# Side-chain replacements in an antibody against a plasmid-encoded protein

The target is a protein, or possibly one domain of a protein, encoded by plasmid pRGI01210 from an uncultured bacterium. The binding site is mostly helical, and the binder is an antibody Fv.

Target sequence: MISIESIESRASKLIERVLSNRDPEDHRLVFLQWATSLEILLFDEGGEKGRAAALRVQDRIQHARAKMLEA

Starting binder: VH: QVQLVESGGGVVQPGRSLRLSCAASGFTLSNSLPHWVRQAPGKGLEWVAVMNSGVGTIDYVDSVKGRFTISRDNSKNTLYLQMNRLRAEDTAVYYCARLSVRLIEDGDDFYFNYMDVWGQGTTVTVSS VL: DIQMTQSPSSLSASVGDRVTITCRASQGISNNLGWYQQKPGKAPKRLIYAANKLASGVPSRFSGSGSGTEFTLTISSVQPEDFVTYYCLQFYNYRLTFGGGTKVEIK

In silico complex, binder last:
């Protein structure tokens, strides 16, 4: 069983990579989609702690997407 | 018990509209990756639309953009597909499906994004 | 969009035969590929996820291989219930695409 902290950490790395703006736009969109998949895993498999982590990941995804759309 | 149940299909004339529903039970749609997938008679499967949080929260196959709208009513745990300006080529069985996520550690690899729950389908026939 | 080219579109086999179905992706998708089985009038059923991992409850005669752009579904010894249609599906992004399908018919 993979820990909630490990899943959230992986999602954070994907989001930070998007925010660094070092990859082409289509690659960055895929990274956000993968982070979204980890958000859903947190929600489905993590109980109340997982739901809280999922909401944190969701907020960061929305922020990163908004930054991409400003370009 | 995780379930998806589609409804709202029927026979309509070209140019008319139809709204499909997909009721979810056993899980929360607002925190999932629901999709619409269709299959024309005697043909293969075609992805139609996705709705979820994050990037790609709403996206459509090009042939339906501007005509179809995916939406969700969280209080009813129900996904919708509003289909406007229907054409003969929209004739199909429409499935809703959940993209399931599993994480399997294999070094730096992880595996996710597969369909594990499908509805039974609802039939839309567009004929003149 | 990522195009999935599935071959053959149909094949004939006898019970006990080894069956091989191939999908090719128009770009690298790593292991983000699933294989689905569909009986007439029914929703698709998952067989293989992550290119080579067997889904729960699926018989061991089904196996998947490949990565990147070339993928194969193998049925080691076809059974009477396996004469149905099979699809590959890419999960690299949320604009999902299916292969054209392979109908396996009894000889």
């Amino acid at each position: 069983m993979i820990s909630i902290e490990s899943i959230e950490s992986r999602a954070s790395k994907l989001i930070e990579r998007v925010l660094s703006n070092r990859d082409p736009e289509d690659h960055r969109l895929v990274f956000l989609q993968w982070a979204t998949s980890l958000e859903i895993l947190l929600f489905d498999e993590g109980g109340e702690k997982g739901r809280a982590a999922a909401l944190r990941v969701q907020d960061r995804i929305q922020h990163a997407r908004a930054k991409m759309l400003e370009a | 018990q995780v379930q998806l149940v589609e409804s709202g299909g029927g026979v309509v004339q070209p140019g008319r509209s139809l709204r499909l529903s997909c009721a979810a039970s056993g899980f929360t749609l607002s925190n999932s990756l629901p999709h619409w997938v269709r299959q024309a008679p005697g043909k293969g499967l075609e992805w139609v639309a996705v709705m979820n949080s994050g990037v790609g929260t709403i996206d459509y196959v090009d042939s339906v953009k501007g005509r179809f709208t995916i939406s969700r009513d969280n209080s009813k745990n129900t996904l919708y597909l509003q289909m406007n300006r229907l054409r003969a080529e929209d004739t199909a069985v429409y499935y809703c499906a959940r993209l399931s996520v599993r994480l399997i550690e294999d070094g730096d690899d992880f595996y996710f994004n597969y369909m594990d729950v499908w509805g039974q389908g609802t039939t839309v026939t567009v004929s003149s | 969009d990522i195009q999935m080219t599935q071959s053959p579109s149909s094949l004939s086999a006898s019970v006990g035969d080894r069956v091989t179905i191939t999908c090719r992706a128009s770009q690298g998708i790593s292991n983000n590929l699933g294989w689905y089985q569909q009986k007439p009038g029914k929703a698709p059923k998952r067989l293989i996820y992550a290119a080579n991992k067997l889904a729960s409850g699926v018989p061991s005669r089904f196996s998947g291989s490949g990565s990147g752009t070339e993928f194969t579904l193998t049925i080691s010894s076809v059974q009477p219930e396996d004469f149905v249609t099979y699809y590959c599906l890419q999960f690299y992004n949320y604009r999902l695409t299916f292969g054209g399908g392979t109908k396996v018919e009894i000889k």

All structures and outcomes here are model predictions, not experimental results. Numbering is sequential along each chain. Binder residues are marked heavy or light, and unmarked residues belong to the target.

Initially, the heavy-chain loops touch I2 and the stretch from T36 to F43, while light CDR-L3 meets V30, Q33, W34, T36 and S37. Each round is built on and compared with the reference, the best design so far.

## Heavy T28M + N31A

With heavy T28M + N31A, the binder may well bind less avidly, the model predicts. In CDR-H1, heavy T28 has no consistent target contact, while heavy N31 rests against F43. The variant cannot be placed reliably, so the cause is unresolved, and the pair is dropped.

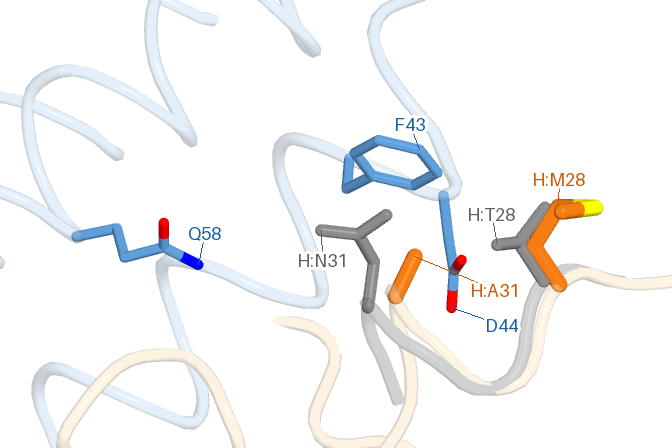
Heavy T28M + N31A is overlaid on the earlier pose near F43, D44 and Q58, with old side chains gray, new ones orange and target residues blue. Here and below, any dashes link polar atoms that lie close in one sampled model; only those that persist from model to model count as bonds in the text.

## Heavy T28V + V101I

Carrying heavy T28V + V101I, the binder forms a predicted interaction about as strong as that of the reference. Heavy position 28 stays out of steady contact. In CDR-H3, the larger heavy I101 keeps the valine's contacts with S37 and L41 and adds I40, without evident benefit. Neither replacement is kept.

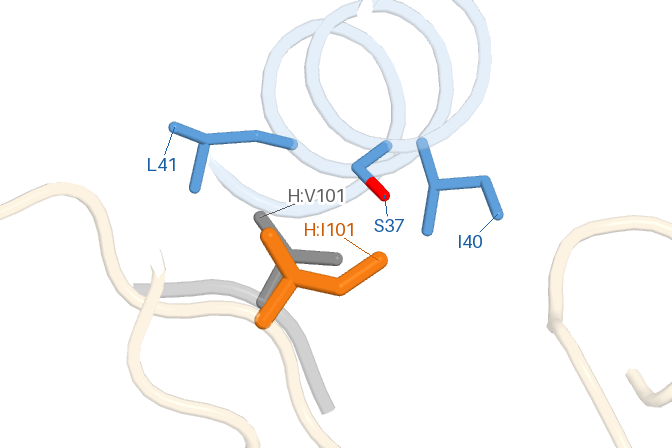
Heavy V101I is shown with S37, I40 and L41.

## Heavy L33M

With heavy L33M in place, the binder is predicted to underperform the reference. Heavy L33 of CDR-H1 makes a hydrophobic contact with I40. Branched leucine may fit there better than flexible methionine, but the variant's pose is too uncertain to tell. Leucine stays.

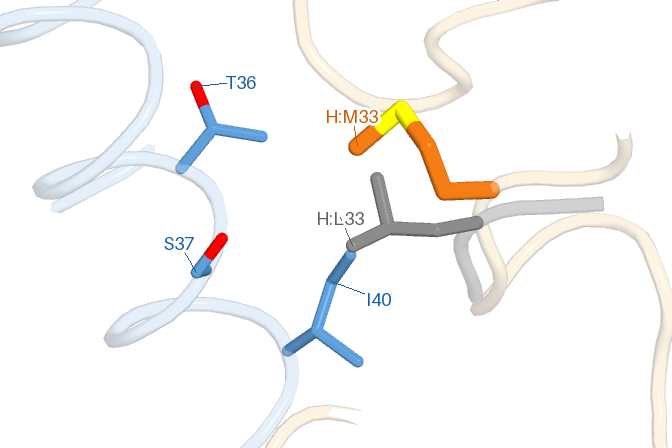
Heavy L33M is shown with T36, S37 and I40.

## Heavy S32K

Assuming the binder acquires heavy S32K, the complex is expected to be about as stable as before. The CDR-H1 serine only grazes I40, whereas lysine forms a salt bridge with D44. Heavy E105 meanwhile loses I2, which may offset the gain. The reference is unchanged.

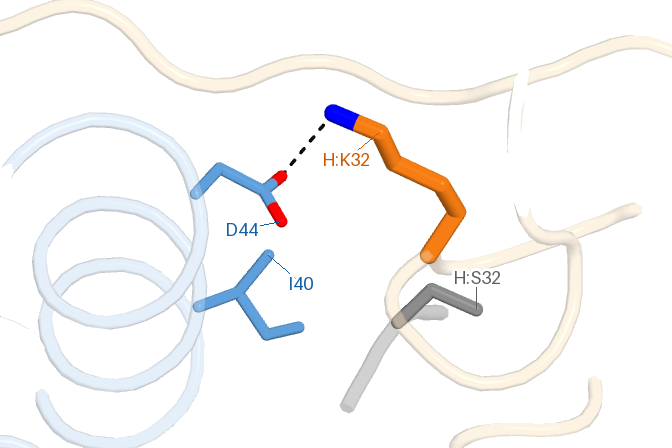
Heavy S32K is shown with I40 and D44.

## Heavy N31Y + Y111F

Heavy N31Y + Y111F probably improves binding, according to the prediction. Heavy Y31 keeps the F43 contact, now with an aromatic ring. In CDR-H3, heavy Y111 has no steady partner, but heavy F111 settles against W34, S37 and L38. Losing the hydroxyl plausibly suits this largely nonpolar patch, although the two replacements are not tested separately. The pair becomes the reference.

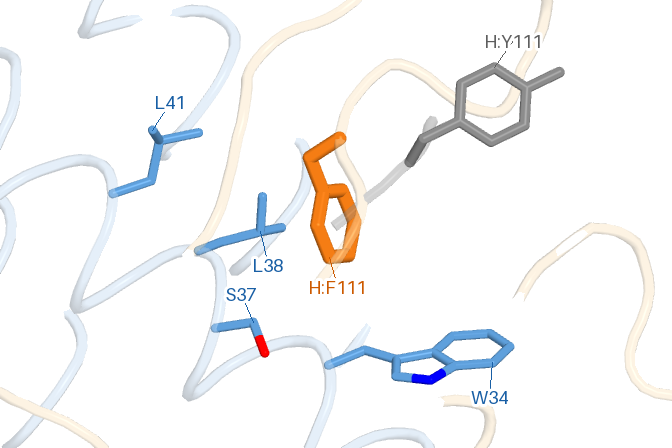
Heavy Y111F is shown with W34, S37, L38 and L41.

## Heavy D109Y

Probably, heavy D109Y leaves the modelled binder holding the target less tightly. Neither side chain at this CDR-H3 position engages the target consistently. Elsewhere, heavy V101 gains I40, but heavy V55 loses I61 and heavy F110 loses I2, suggesting an indirect effect. Aspartate is retained.

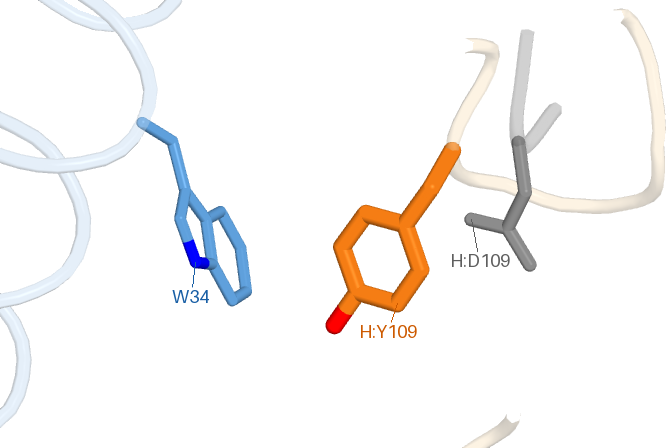
Heavy D109Y is shown with W34.

## Light Y92L

With light Y92L, the binder may well have lower predicted avidity for the target. Light Y92 lies against V30 and W34, and its backbone hydrogen-bonds to W34. Leucine preserves that bond but loses the packing, which suggests that the broad ring matters. The replacement is dropped.

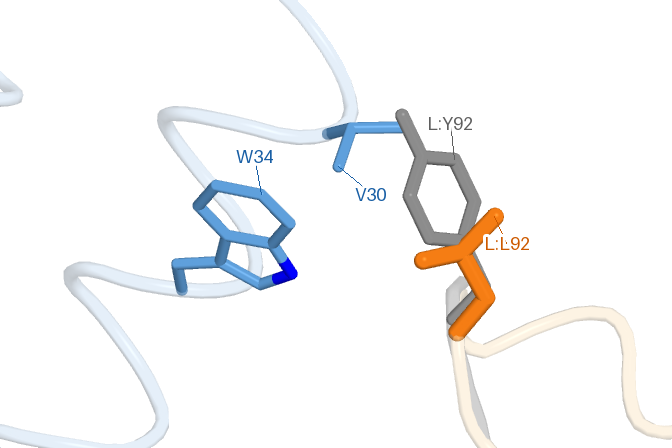
Light Y92L is shown with V30 and W34.

## Heavy T57F + light Y94T

Carrying heavy T57F + light Y94T, the binder forms a computed interaction far weaker than that of the reference. Heavy T57 in CDR-H2 only brushes R65, whereas light Y94 hydrogen-bonds to Q33 and S37 and nestles against Q33 and T36. Removing this tyrosine is a plausible cause, but the variant has no dependable pose and neither replacement is isolated. Both are discarded.

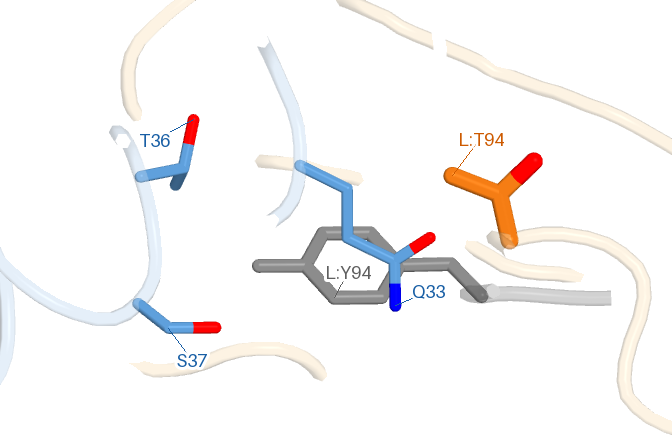
Light Y94T is shown with Q33, T36 and S37.

## Heavy G54A + light Y92H

With heavy G54A + light Y92H in place, the binder appears in the model to underperform the reference. In CDR-H2, heavy position 54 trades a marginal E39 contact for a backbone hydrogen bond to Q62. Light H92 keeps both the bond and the packing with W34 but loses V30, as leucine does. The smaller ring may fall short, though the alanine could also contribute. Neither is kept.

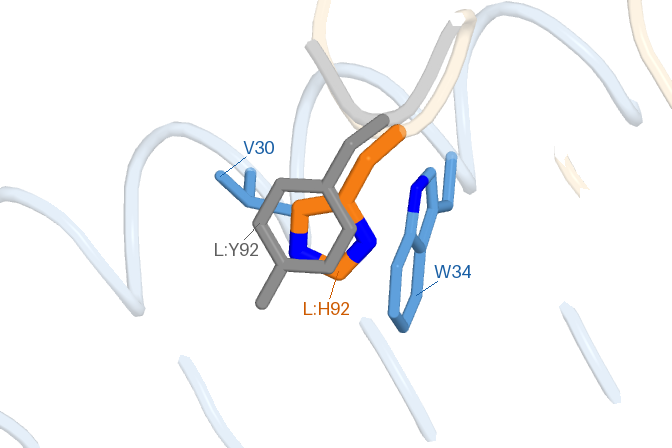
Light Y92H is shown with V30 and W34.

## Heavy Y31W + N52M

Assuming the binder acquires heavy Y31W + N52M, the complex is predicted to be more stable. Where tyrosine meets only F43, heavy W31 also reaches E39, A54, L55 and Q58. The large indole may bury more nonpolar surface across these helical segments. In CDR-H2, heavy position 52 shifts from T36 to Q33, while heavy V101 gains I40 and heavy V55 loses I61. Credit cannot be divided between the replacements, which together form the new reference.

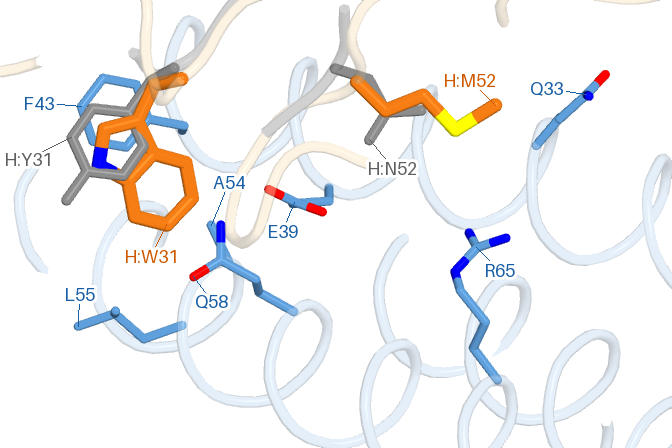
Heavy Y31W + N52M is shown with Q33, E39, F43, A54, L55, Q58 and R65.

## Heavy G107S

Heavy G107S probably improves predicted binding. Neither glycine nor serine holds a target contact from this CDR-H3 position, but nearby heavy D109 gains a salt bridge with R10. Serine, being less flexible, may favor a loop shape that pairs these charges. It is carried forward.

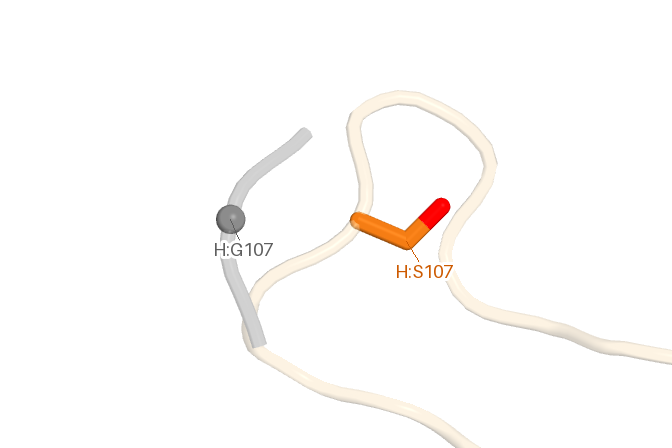
Heavy G107S is shown, with no target residue close enough to draw.

## Heavy W31N + L33A

Probably, heavy W31N + L33A leaves the binder attached much less tightly in the model. Heavy N31 retains only F43 from the tryptophan's patch, and heavy A33 scarcely reaches I40. Heavy M52 gains T36, but light Y94 loses it, heavy F110 loses S6, and the R10 salt bridge disappears. Shrinking both side chains likely removes too much packing. The reference stands.

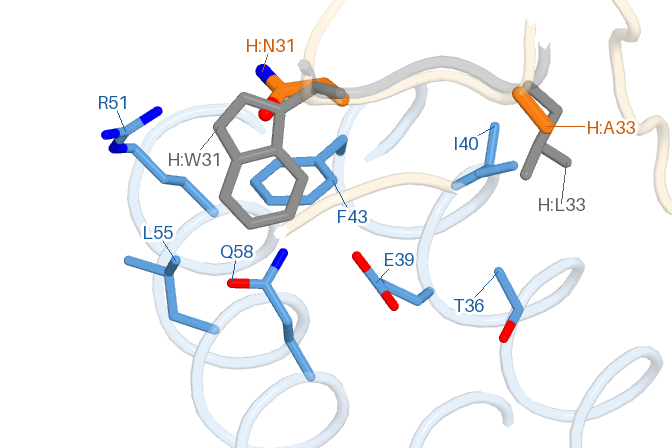
Heavy W31N + L33A is shown with T36, E39, I40, F43, R51, L55 and Q58.

## Heavy L103Q + N113M

With heavy L103Q + N113M, the binder may well bind far less avidly, as computed. Heavy Q103 keeps the leucine's I2 contact but loses L41, and heavy M113 forfeits the asparagine's hydrogen bond to S37. Heavy E105 and heavy F110 also lose I2, and the latter loses S6. Each CDR-H3 replacement seems to mismatch its partner's polarity, and both are dropped.

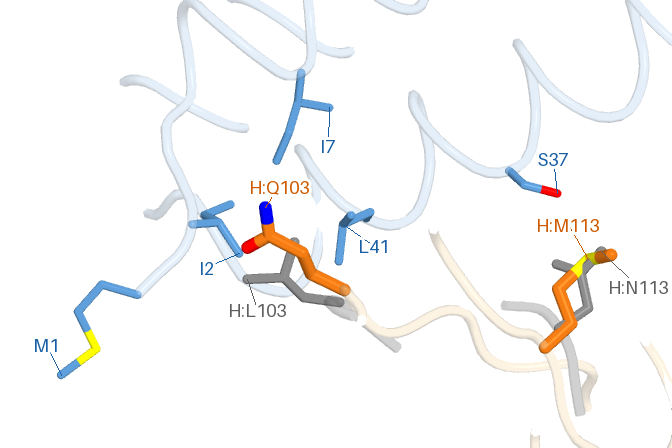
Heavy L103Q + N113M is shown with M1, I2, I7, S37 and L41.

## Heavy N113G

Carrying heavy N113G, the binder forms an interaction predicted to be far weaker than that of the reference. The S37 hydrogen bond vanishes, as do the contacts of heavy T57 with R65, heavy F110 with I2 and light Y94 with T36. Together with the methionine variant, this suggests that the amide helps anchor the interface. Asparagine stays.

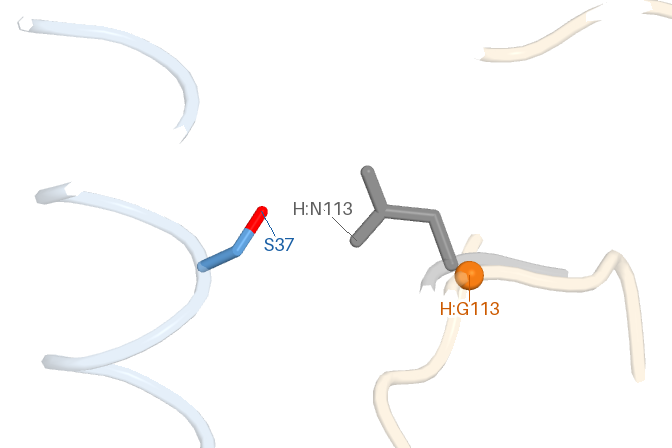
Heavy N113G is shown with S37.

## Heavy E105S + light Y92T

With heavy E105S + light Y92T in place, the binder appears to fall far below the reference in predicted binding. Heavy E105 of CDR-H3 lies along M1 and I2, whereas serine just skims I2. Light T92 loses the W34 hydrogen bond and hardly reaches V30 or W34. Heavy V101 also loses I40, heavy F110 loses S6 and light Y94 loses T36. Both new side chains may be too short, and neither is kept.

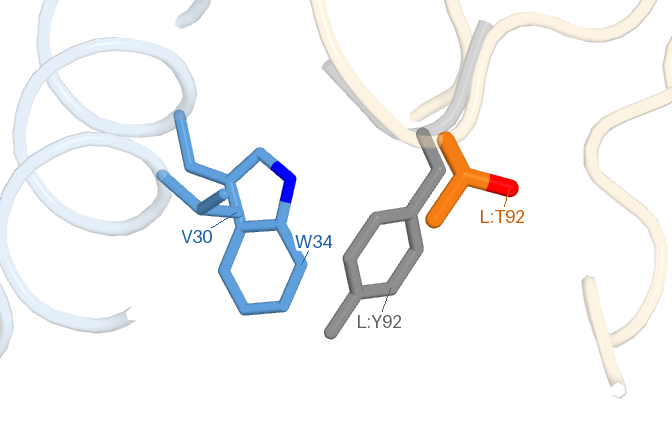
Light Y92T is shown with V30 and W34.

## Light Y94N

Assuming the binder acquires light Y94N, the complex is expected to be far less stable. Asparagine still touches Q33 and bonds to it through its own backbone. It loses the T36 packing and the hydrogen bonds to S37 and the Q33 backbone, although heavy M52 picks up T36. Like threonine, it probably lacks the reach of the ring and its hydroxyl. Tyrosine is retained.

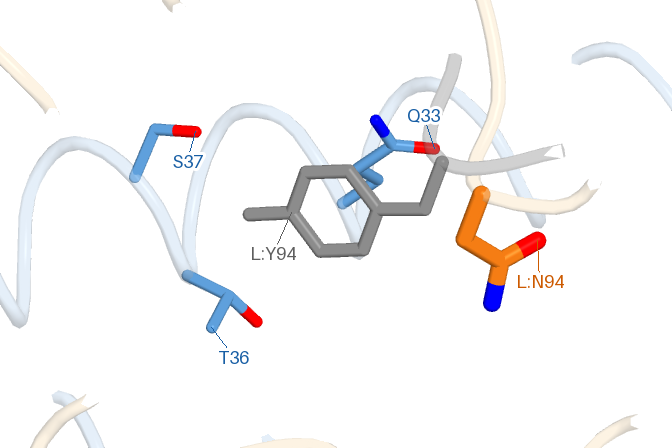
Light Y94N is shown with Q33, T36 and S37.

## Heavy V55S

Heavy V55S probably impairs binding, the model indicates. The CDR-H2 valine leans against Q62, which serine only grazes. Nonpolar bulk thus seems useful even beside a polar partner, and valine stays.

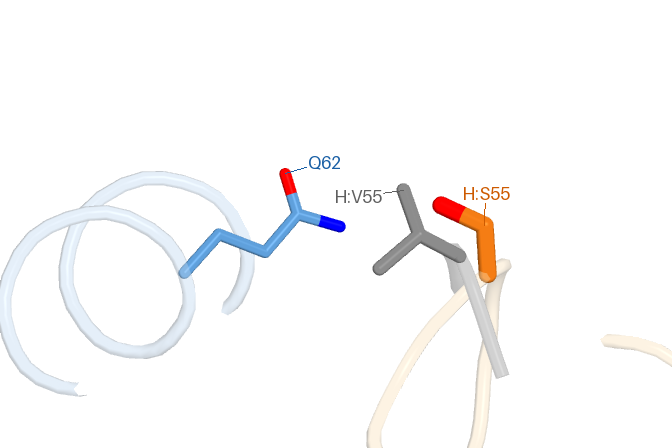
Heavy V55S is shown with Q62.

## The resulting design and the target's preferences

The best design comes from round 11 and differs from the start by heavy N31W + N52M + G107S + Y111F. Its predicted binding is far better than that of the starting binder, and its interface is modelled with confidence.

Final binder: VH: QVQLVESGGGVVQPGRSLRLSCAASGFTLSWSLPHWVRQAPGKGLEWVAVMMSGVGTIDYVDSVKGRFTISRDNSKNTLYLQMNRLRAEDTAVYYCARLSVRLIEDSDDFFFNYMDVWGQGTTVTVSS VL: DIQMTQSPSSLSASVGDRVTITCRASQGISNNLGWYQQKPGKAPKRLIYAANKLASGVPSRFSGSGSGTEFTLTISSVQPEDFVTYYCLQFYNYRLTFGGGTKVEIK

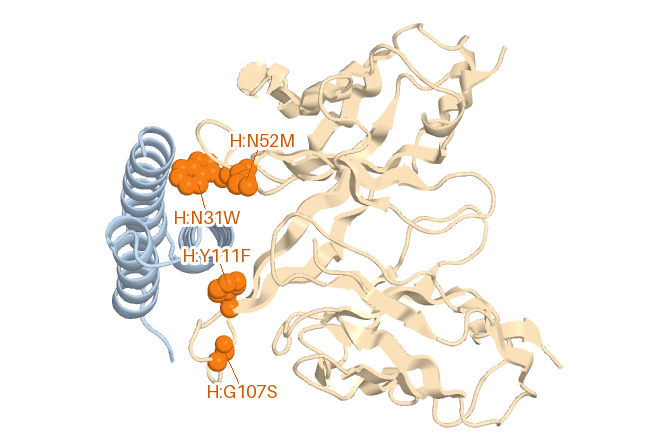
The whole final complex shows the target in pale blue, the binder in pale orange and side chains differing from the start as orange spheres.

The predictions favor aromatic side chains along the helical site: heavy W31 around F43 and L55, heavy F111 against W34 and L38, and light Y92 over V30 and W34. Heavy F110 covers I2, S6, I7 and R10, though it is never varied. Branched hydrophobic residues suit heavy positions 33, 55, 101 and 103, facing I40, L41, I2 and Q62. Heavy M52 lies against Q33, and heavy E105 against M1 and I2.

The favored polar anchors are light Y94 at Q33 and S37, heavy N113 at S37, and heavy D109 at R10, apparently aided by heavy S107. The predictions argue against shrinking the light-chain tyrosines, removing the heavy N113 amide or trading nonpolar packing for small or polar side chains. An added contact alone, such as the salt bridge to D44, need not improve predicted binding.